# Interface substitutions in a nanobody designed against an HMA domain-containing protein

The target was an HMA domain-containing protein from a marine metagenome.

Target sequence: MNQILYVFLLFSIAGCGIPETFLGSSNPNIYTEKIDLPTVQCSACQQTITEGLKELEGVQTTYVNLNEEKVLVKYDKTRITLGDLKQTIGKLGYQAGDAPADEEAYNNLPGCCKLPEDR

Starting nanobody (the binder), numbered sequentially along the chain: QVQLVESGGGLVQVGGSLRLSCVVSGSISSINTMGWYRQAPGKRREMVADITSNGDAEYAGSVKGRFTISRDNAKKTSYLQMNNVKPEDTGVYYCRLFYSVSYWGQGTQVTVSS

This is the structural model for those sequences.
């Protein structure tokens, strides 16, 4: 009986949660956005997007979720905008929401980072 | 060098309309964000609207439904259509271009009078 209770508690907590670094901020200038990444495929994509966004002034935290095909970005909206984030992801070769990827950057990605039909 | 030149600022009555333009000169990446920021006296500069190269627009909550941003990629120009203006819309409006870093215009004054 006690082991079944522990399993239920673990199951209740085992959701794919947002890291604590993304929890709400009291600073009104800090935003968290989810951006769709419909062309992201593998862990190399995660690393490229995470590193590219972290280079931008105003970006505090980046988390790419491959299963959801999204990136969470915590950023200072007085320094950078959602449009800037999307355009940066596009220049890395990935579609960001409806913003298209740069064609040359996409073509230069490793095979594991391309859509299955382009491999 | 990249230069941004704003135009269209001036005096406008409460409830009136005004259209700002920003022309970008120089060689720029086709993948960029164009935007408009404003600064009222004694306040920090704030984002008003921005727009991606493919036309995805974002607005500050205070201007949603009243202002519209658009761009003409062939002319390297962004436009801010300001409708139903309010006294709190008074300030210096700055054009912005972003690709890796921000480029700024010198600003154009908008004054809303009653």
């Amino acid at each position: 009986m006690n082991q079944i209770l522990y399993v239920f508690l673990l199951f209740s907590i085992a959701g794919c949660g947002i890291p604590e670094t993304f929890l709400g901020s009291s600073n009104p200038n800090i935003y968290t956005e989810k951006i769709d990444l419909p062309t992201v495929q593998c862990s190399a994509c995660q690393q490229t997007i995470t590193e590219g966004l972290k280079e931008l002034e105003g970006v505090q935290t980046t988390y790419v979720n491959l299963n959801e095909e999204k990136v969470l970005v915590k950023y200072d909206k007085t320094r950078i905008t959602l449009g800037d984030l999307k355009q940066t992801i596009g220049k890395l070769g990935y579609q960001a929401g409806d913003a298209p990827a740069d064609e040359e950057a996409y073509n230069n990605l490793p095979g594991c980072c391309k859509l299955p039909e382009d491999r | 060098q990249v230069q941004l030149v704003e135009s269209g600022g001036g005096l406008v009555q409460v409830g009136g309309s005004l259209r700002l333009s920003c022309v970008v000169s120089g060689s720029i990446s086709s993948i960029n964000t164009m935007g408009w920021y404003r600064q009222a006296p004694g306040k920090r500069r704030e984002m008003v609207a921005d727009i991606t190269s493919n036309g995805d627009a974002e607005y500050a909550g205070s201007v949603k439904g009243r202002f519209t941003i658009s761009r003409d990629n062939a002319k390297k120009t962004s436009y801010l259509q300001m409708n139903n203006v309010k006294p709190e819309d008074t300030g210096v409006y700055y054009c912005r271009l972003f690709y890796s870093v921000s480029y700024w215009g010198q600003g154009t004054q908008v004054t809303v009078s009653s």

All structures were computer models, and all effects on binding were predicted from them rather than measured.

## Step 1: D50F

Binder Asp50, in CDR2, hydrogen-bonded to target Thr81 and lay near the like-charged target Asp84. With D50F, predicted binding suffered greatly, and the starting design remained the baseline. The variant could not be placed reliably on the target. The lost hydrogen bond and the bulky ring probably outweighed any relief of charge repulsion.

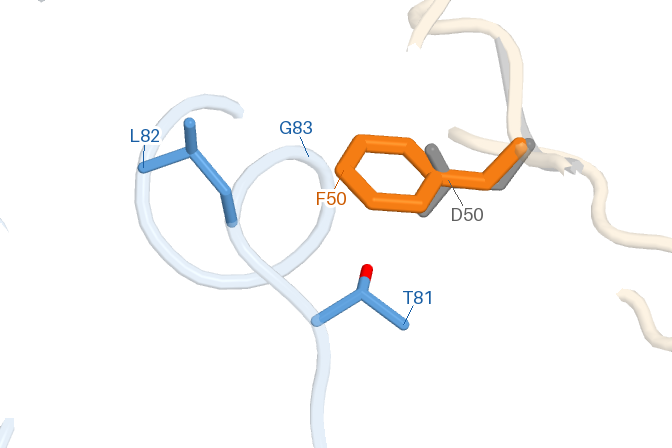
D50F overlaid on the baseline pose near target Thr81, Leu82 and Gly83, with the old side chain gray, the new one orange and target residues blue. Dashes in these pictures mark polar contacts in a single prediction; only those that persist from model to model count as bonds in the text.

## Step 2: I31V/E58L

Binder Ile31, in CDR1, rested against target Gln87, Lys91 and Asp102, while Glu58, in CDR2, touched target Leu82. All told, the I31V/E58L variant was predicted to bind far more weakly and was dropped. No dependable complex emerged. Valine shortens one side chain and leucine removes the other's charge, but their effects could not be separated.

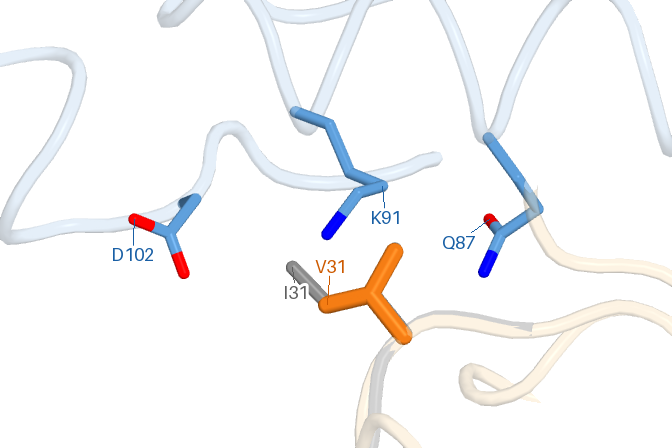
I31V overlaid on the baseline pose, with target Gln87, Lys91 and Asp102.

## Step 3: D56N

Binder Asp56, in CDR2, formed a salt bridge with Lys86 on the target helix. In the modelled complex, D56N was a strongly affinity-reducing change and was not kept. The binding geometry became uncertain. Since asparagine preserves the size of aspartate but not its charge, the ion pair was probably what mattered.

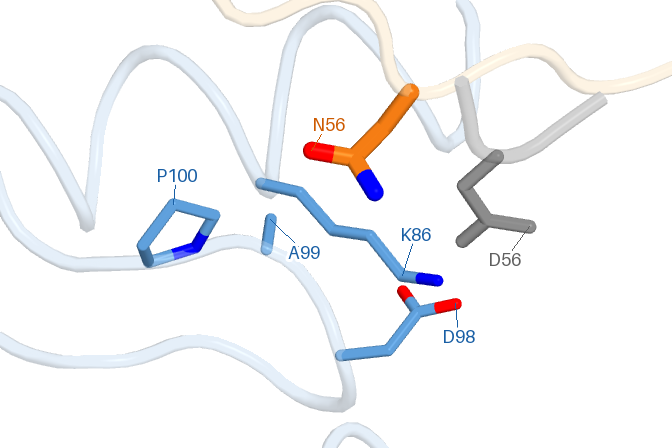
D56N with target Lys86, Asp98, Ala99 and Pro100.

## Step 4: T33K/N54S

Binder Thr33, in CDR1, hydrogen-bonded to target Asp84 and the backbone of target Gly83. Binder Asn54, in CDR2, hydrogen-bonded to the backbone of target Asp98 and lay against Ala99 and Pro100 in the same loop. Introducing T33K/N54S sharply lowered predicted binding, so the baseline stood. The models gave no trustworthy arrangement. Lysine may have been too long to fit against the helix, or serine too short to reach the loop.

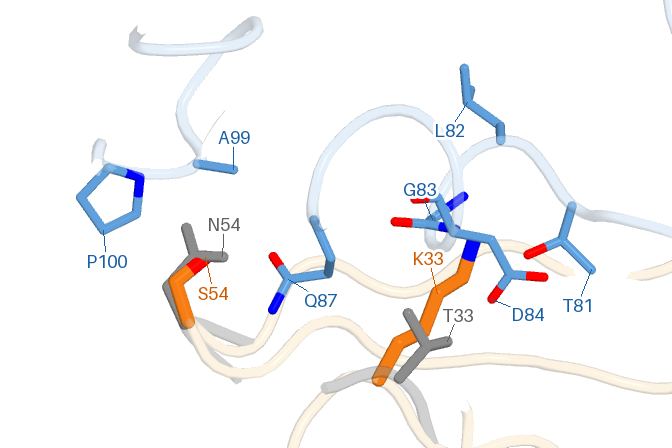
T33K/N54S overlaid on the baseline pose, with target Gly83, Asp84, Ala99 and Pro100 among the residues drawn.

## Step 5: N32E

Binder Asn32, in CDR1, hydrogen-bonded through its backbone to target Gln87. Predicted binding suffered with N32E, which was rejected. Glu32 kept the backbone bond, leaned against Gln87 and gained a salt bridge with target Lys91. However, binder Ile31 lost its contacts with target Gln87, Lys91 and Asp102, suggesting that the new ion pair came at the cost of displacing its neighbor.

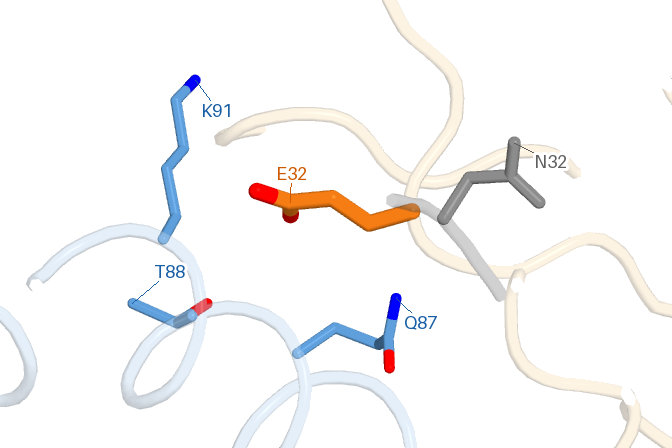
N32E with target Gln87, Thr88 and Lys91.

## Step 6: R96Y

Binder Arg96, in CDR3, formed a salt bridge with target Asp84. Overall, the R96Y variant was expected to bind much more weakly and was set aside. Its position on the target was unresolved. Tyrosine can hydrogen-bond to a carboxylate but cannot balance its charge, which may have mattered all the more with binder Asp50 nearby.

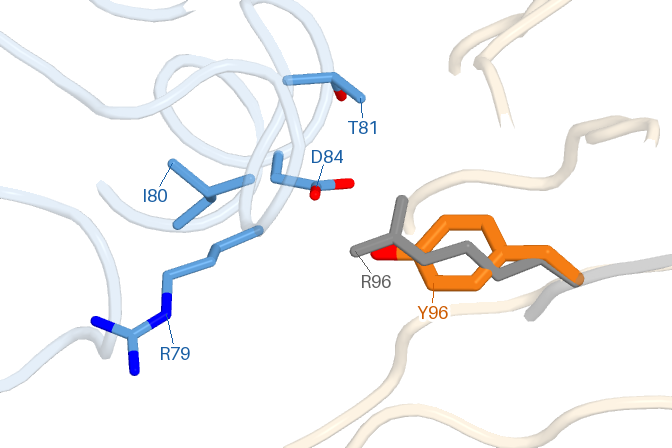
R96Y overlaid on the baseline pose, with target Arg79, Ile80, Thr81 and Asp84.

## Step 7: F98I

Binder Phe98, in CDR3, lay against target Asp84. F98I was computed to be a strongly affinity-reducing substitution, and the baseline was unchanged. No reliable binding mode was found. Isoleucine is also hydrophobic, so the size and flat shape of the phenyl ring were probably important.

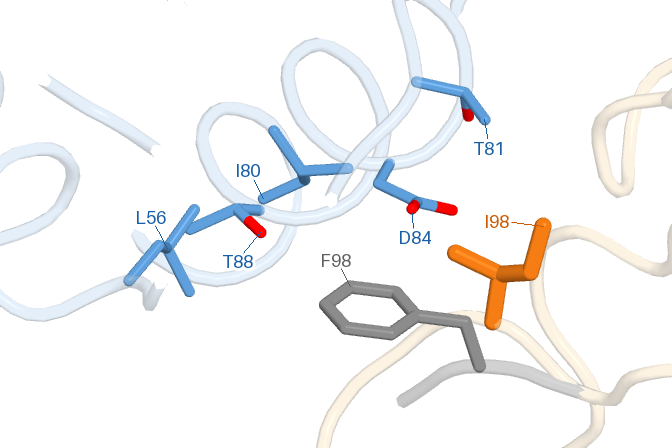
F98I overlaid on the baseline pose, with target Leu56, Ile80, Thr81, Asp84 and Thr88.

## Step 8: N32T

The baseline still had Asn32, with its backbone hydrogen bond to target Gln87. Introducing N32T raised predicted binding, and this variant became the baseline. Thr32 kept that bond, while binder Thr33 gained a hydrogen bond to the backbone of target Asp84 and binder Tyr99 came against target Lys91. The benefit therefore seemed indirect: a compact, β-branched residue may have seated CDR1 better than the long, charged glutamate had.

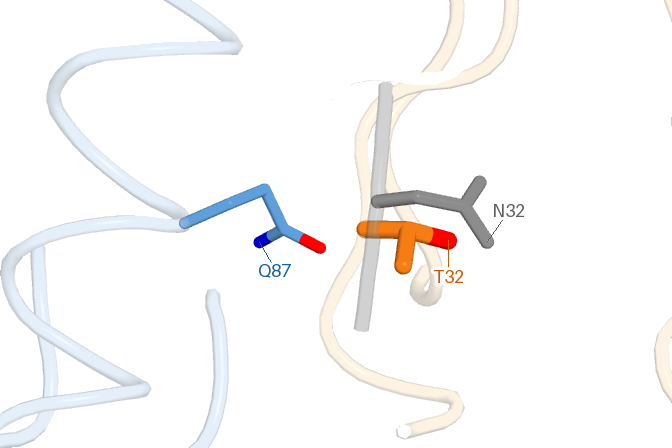
N32T with target Gln87.

## Step 9: R96Y

In the Thr32 baseline, binder Arg96 still paired with target Asp84. Under R96Y, predicted binding again suffered badly, and arginine was retained. The complex could not be modelled with confidence, suggesting that the gains from N32T did not make the salt bridge dispensable.

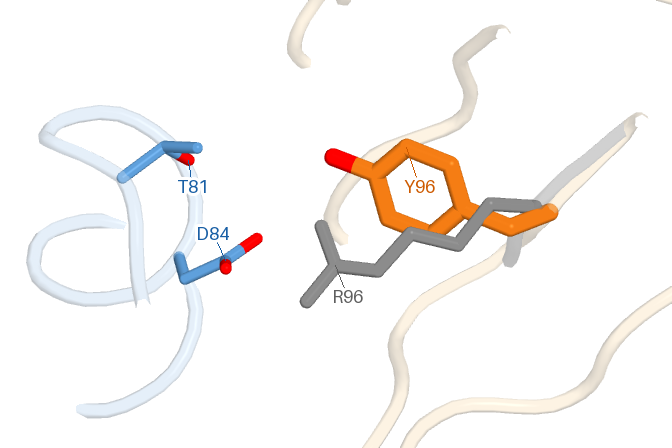
R96Y overlaid on the baseline pose, with target Thr81 and Asp84.

## Step 10: S53T/F98Y

Binder Ser53, in CDR2, hydrogen-bonded to target Gln87, and binder Phe98 rested on target Asp84. Taken together, S53T/F98Y gave far weaker predicted binding and was discarded. The variant had no well-defined placement. Both substitutions are conservative, but either the added methyl or the added hydroxyl could have crowded a close fit.

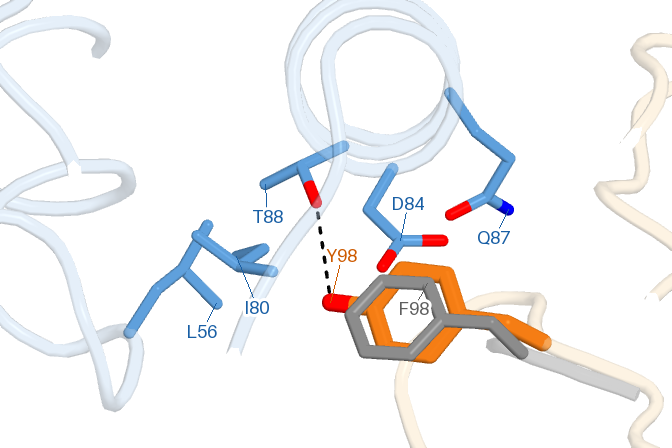
F98Y with target Leu56, Ile80, Asp84, Gln87 and Thr88.

## Step 11: F98Y/S100D

In CDR3, binder Phe98 touched target Asp84, and binder Ser100 hydrogen-bonded to target Lys91. For the modelled complex, F98Y/S100D was a severely affinity-reducing change and was not adopted. No convincing geometry resulted, although aspartate could in principle pair with the lysine. Suspicion fell on Tyr98, shared with the previous step, but it was never tested alone.

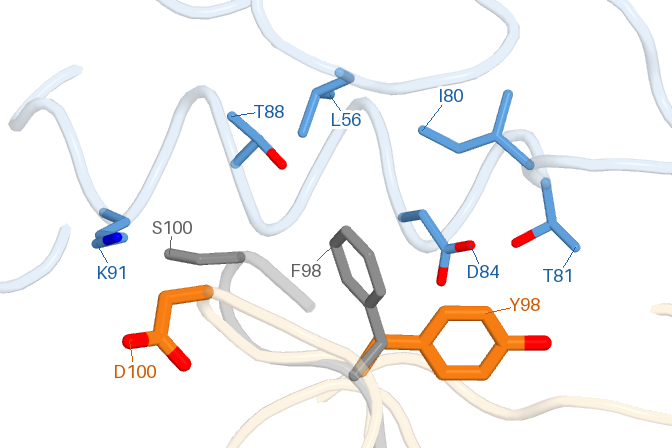
F98Y/S100D overlaid on the baseline pose, with target Asp84, Thr88 and Lys91 among the residues drawn.

## Step 12: I31L

In this baseline, binder Ile31 contacted target Gln87, Gly90 and Asp102. Introducing I31L left predicted binding essentially intact, and the baseline was not replaced. Leu31 kept only the contact with Asp102. The position seemed to tolerate a hydrophobic residue of equal size, though the contacts did not explain why the loss cost so little.

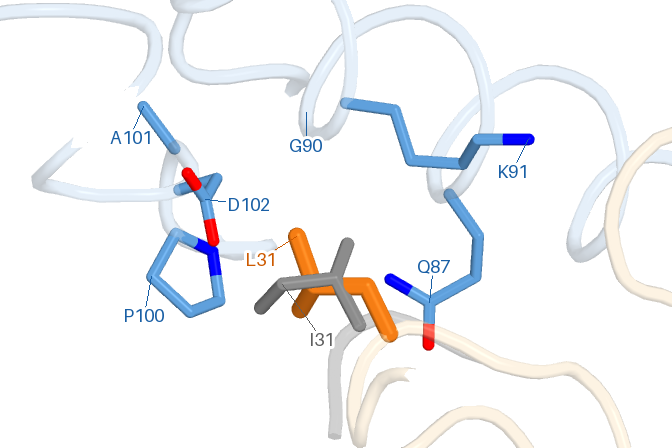
I31L with target Gln87, Gly90, Lys91, Pro100, Ala101 and Asp102.

## Step 13: T52S

Binder Thr52, in CDR2, sat against Gly83 and Gln87 of the target helix. Predicted binding suffered markedly with T52S, which was rejected. Ser52 made no persistent contact with the target. Binder Ile31 traded its packing against target Gln87 for a backbone hydrogen bond, and binder Phe98 gained contact with Gln87. Meanwhile, binder Thr32 lost its bond to Gln87, and Thr33 its bond to the backbone of target Asp84. The threonine methyl probably filled the space over Gly83 and helped hold the surrounding loops in register.

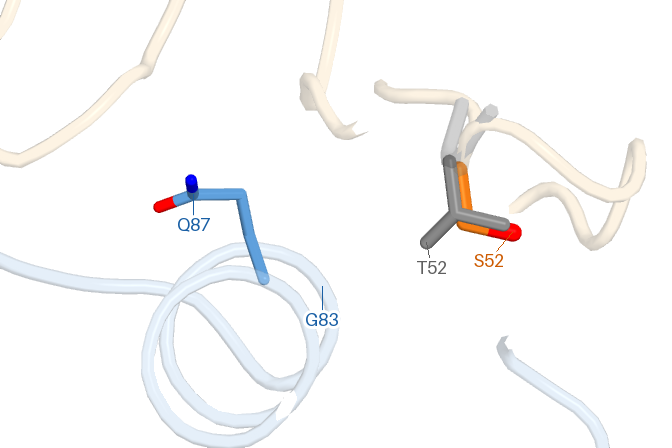
T52S with target Gly83 and Gln87.

## Step 14: T52Q

Binder Thr52, still against target Gly83 and Gln87, was next replaced with a longer residue. On balance, the T52Q variant was predicted to bind far more weakly, and threonine stayed. Its docking was uncertain. With both a smaller and a larger side chain disfavored, the site appeared closely matched to threonine.

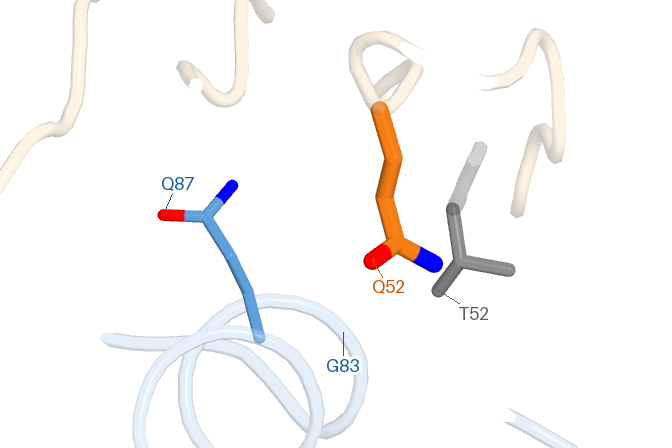
T52Q with target Gly83 and Gln87.

## Step 15: I31L/S100G

Binder Ile31 touched target Gln87, Gly90 and Asp102, and binder Ser100 hydrogen-bonded to target Lys91. In the computed complex, I31L/S100G was an affinity-enhancing change and became the baseline. Leu31 contacted only Asp102, and Gly100 just grazed target Leu56 and Lys91. Because I31L alone had been neutral, the gain probably came from S100G, at least alongside Leu31. The contacts did not explain it, though glycine may have let CDR3 adopt a more comfortable conformation.

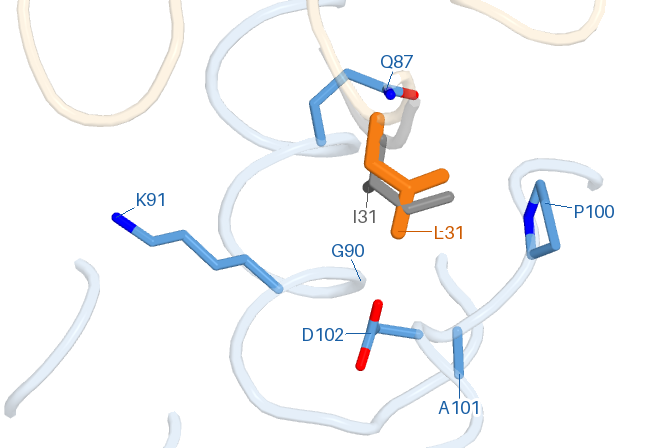
I31L with target Gln87, Gly90, Lys91, Pro100, Ala101 and Asp102.

## Step 16: R96Y

The salt bridge between binder Arg96 and target Asp84 persisted in the new baseline. Introducing R96Y once more greatly lowered predicted binding, and it was dropped. As before, no stable placement emerged, consistent with a need for the arginine regardless of the changes around it.

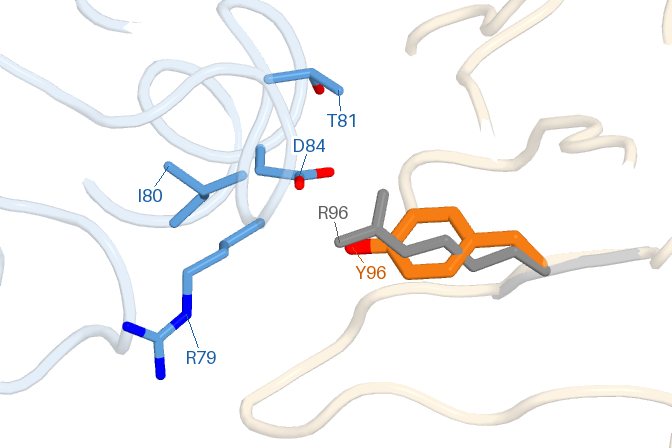
R96Y overlaid on the baseline pose, with target Arg79, Ile80, Thr81 and Asp84.

## Step 17: Y99Q

Binder Tyr99, in CDR3, lay against target Lys91. With Y99Q, predicted binding improved, and the substitution was carried forward. Gln99 only brushed Lys91, and binder Thr33 lost its packing against target Gly83. Binder Leu31, however, gained contacts with target Gln87, Gly90 and Lys91. Removing the bulky ring may have allowed CDR1 to settle against this end of the helix.

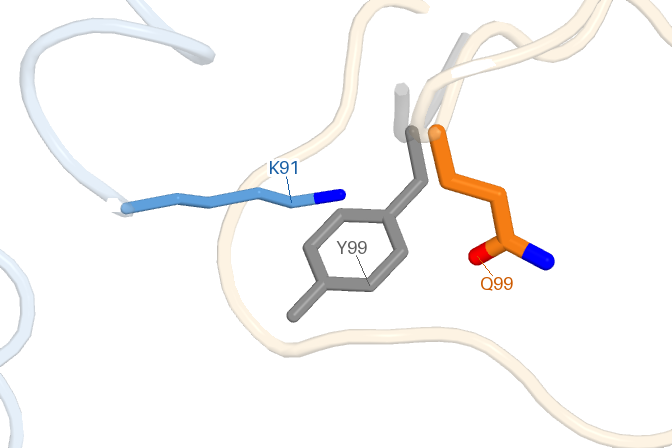
Y99Q with target Lys91.

## Step 18: L31V/R96H

Binder Leu31 now contacted target Gln87, Gly90, Lys91 and Asp102, and binder Arg96 still paired with target Asp84. All told, the L31V/R96H variant was expected to bind much more weakly and was not kept. No reliable complex was obtained. Histidine is shorter than arginine and mostly uncharged at neutral pH, while valine has less reach than leucine, so either could have been responsible.

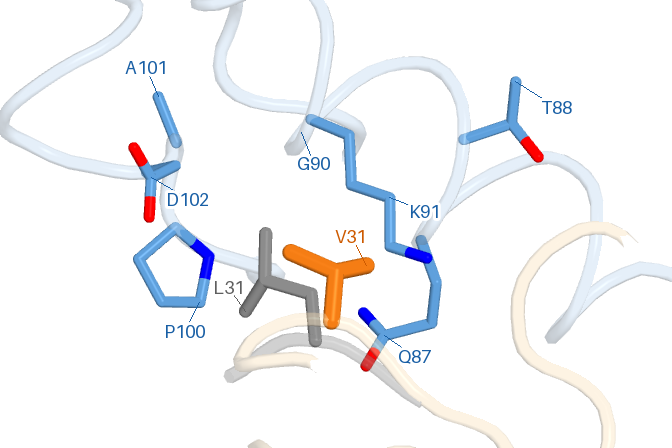
L31V overlaid on the baseline pose, with target Gln87, Gly90, Lys91 and Asp102 among the residues drawn.

## Step 19: T33Q

Binder Thr33 hydrogen-bonded to the backbone of target Gly83 and Asp84, and also to the Asp84 side chain. T33Q was modelled as a strongly affinity-reducing change, so the baseline held. The variant's placement was uncertain. Glutamine can form hydrogen bonds too, but was probably too long for a position so close to the helix backbone, as lysine may have been earlier.

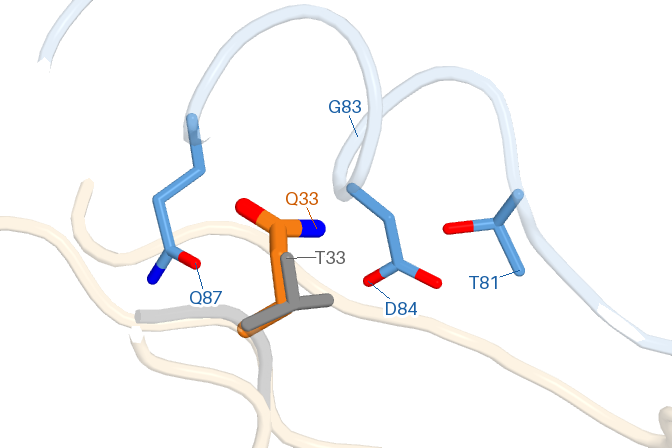
T33Q with target Thr81, Gly83, Asp84 and Gln87.

## The best design

The best design was the baseline from step 17, carrying I31L/N32T/Y99Q/S100G. It was predicted to bind far better than the starting nanobody, and its interface was modelled with confidence.

Final sequence: QVQLVESGGGLVQVGGSLRLSCVVSGSISSLTTMGWYRQAPGKRREMVADITSNGDAEYAGSVKGRFTISRDNAKKTSYLQMNNVKPEDTGVYYCRLFQGVSYWGQGTQVTVSS

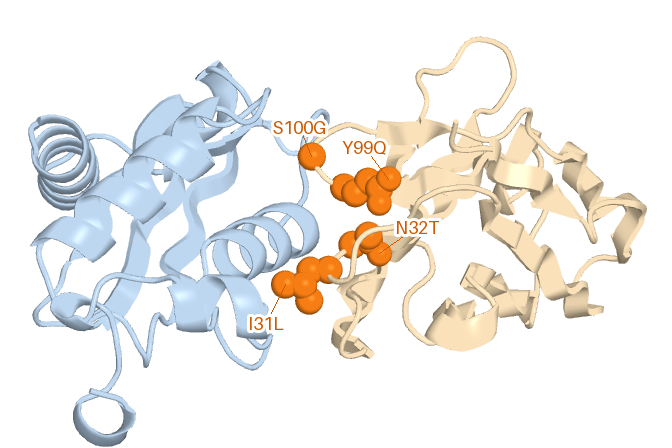
The whole final complex, with the target pale blue, the binder pale orange and side chains that differ from the start as orange spheres.

## What the target wants from a binder

The predictions favored a closely fitted core against the target helix from Leu82 to Lys91. Its charges were best met by binder Arg96 opposite target Asp84 and binder Asp56 opposite target Lys86. Threonine suited binder position 33, for hydrogen bonds to the start of the helix, and position 52, for packing against target Gly83 and Gln87. Binder Phe98 was preferred to isoleucine beside target Asp84, and binder Asp50, bonded to target Thr81, was preferred to phenylalanine despite the nearby like charge. Binder Ser53 and Asn54 bonded to target Gln87 and the Asp98 backbone, respectively, but were changed only in pairs with other residues, so their individual importance remained uncertain.

The predicted gains came around the Lys91 end of the helix. There the models favored leucine or isoleucine at binder position 31, a compact threonine at 32, and the less bulky Gln99 and Gly100 in CDR3. In the final model, binder Ser29 and Ser30 also hydrogen-bonded to target Lys91 and Asp102, respectively.

The predictions argued against neutralizing either salt bridge, lengthening binder residue 33, resizing residue 52, or gaining an ion pair with target Lys91 at the expense of packing by binder residue 31. Valine at binder position 31 and tyrosine at 98 also warranted caution, although each appeared only in double substitutions.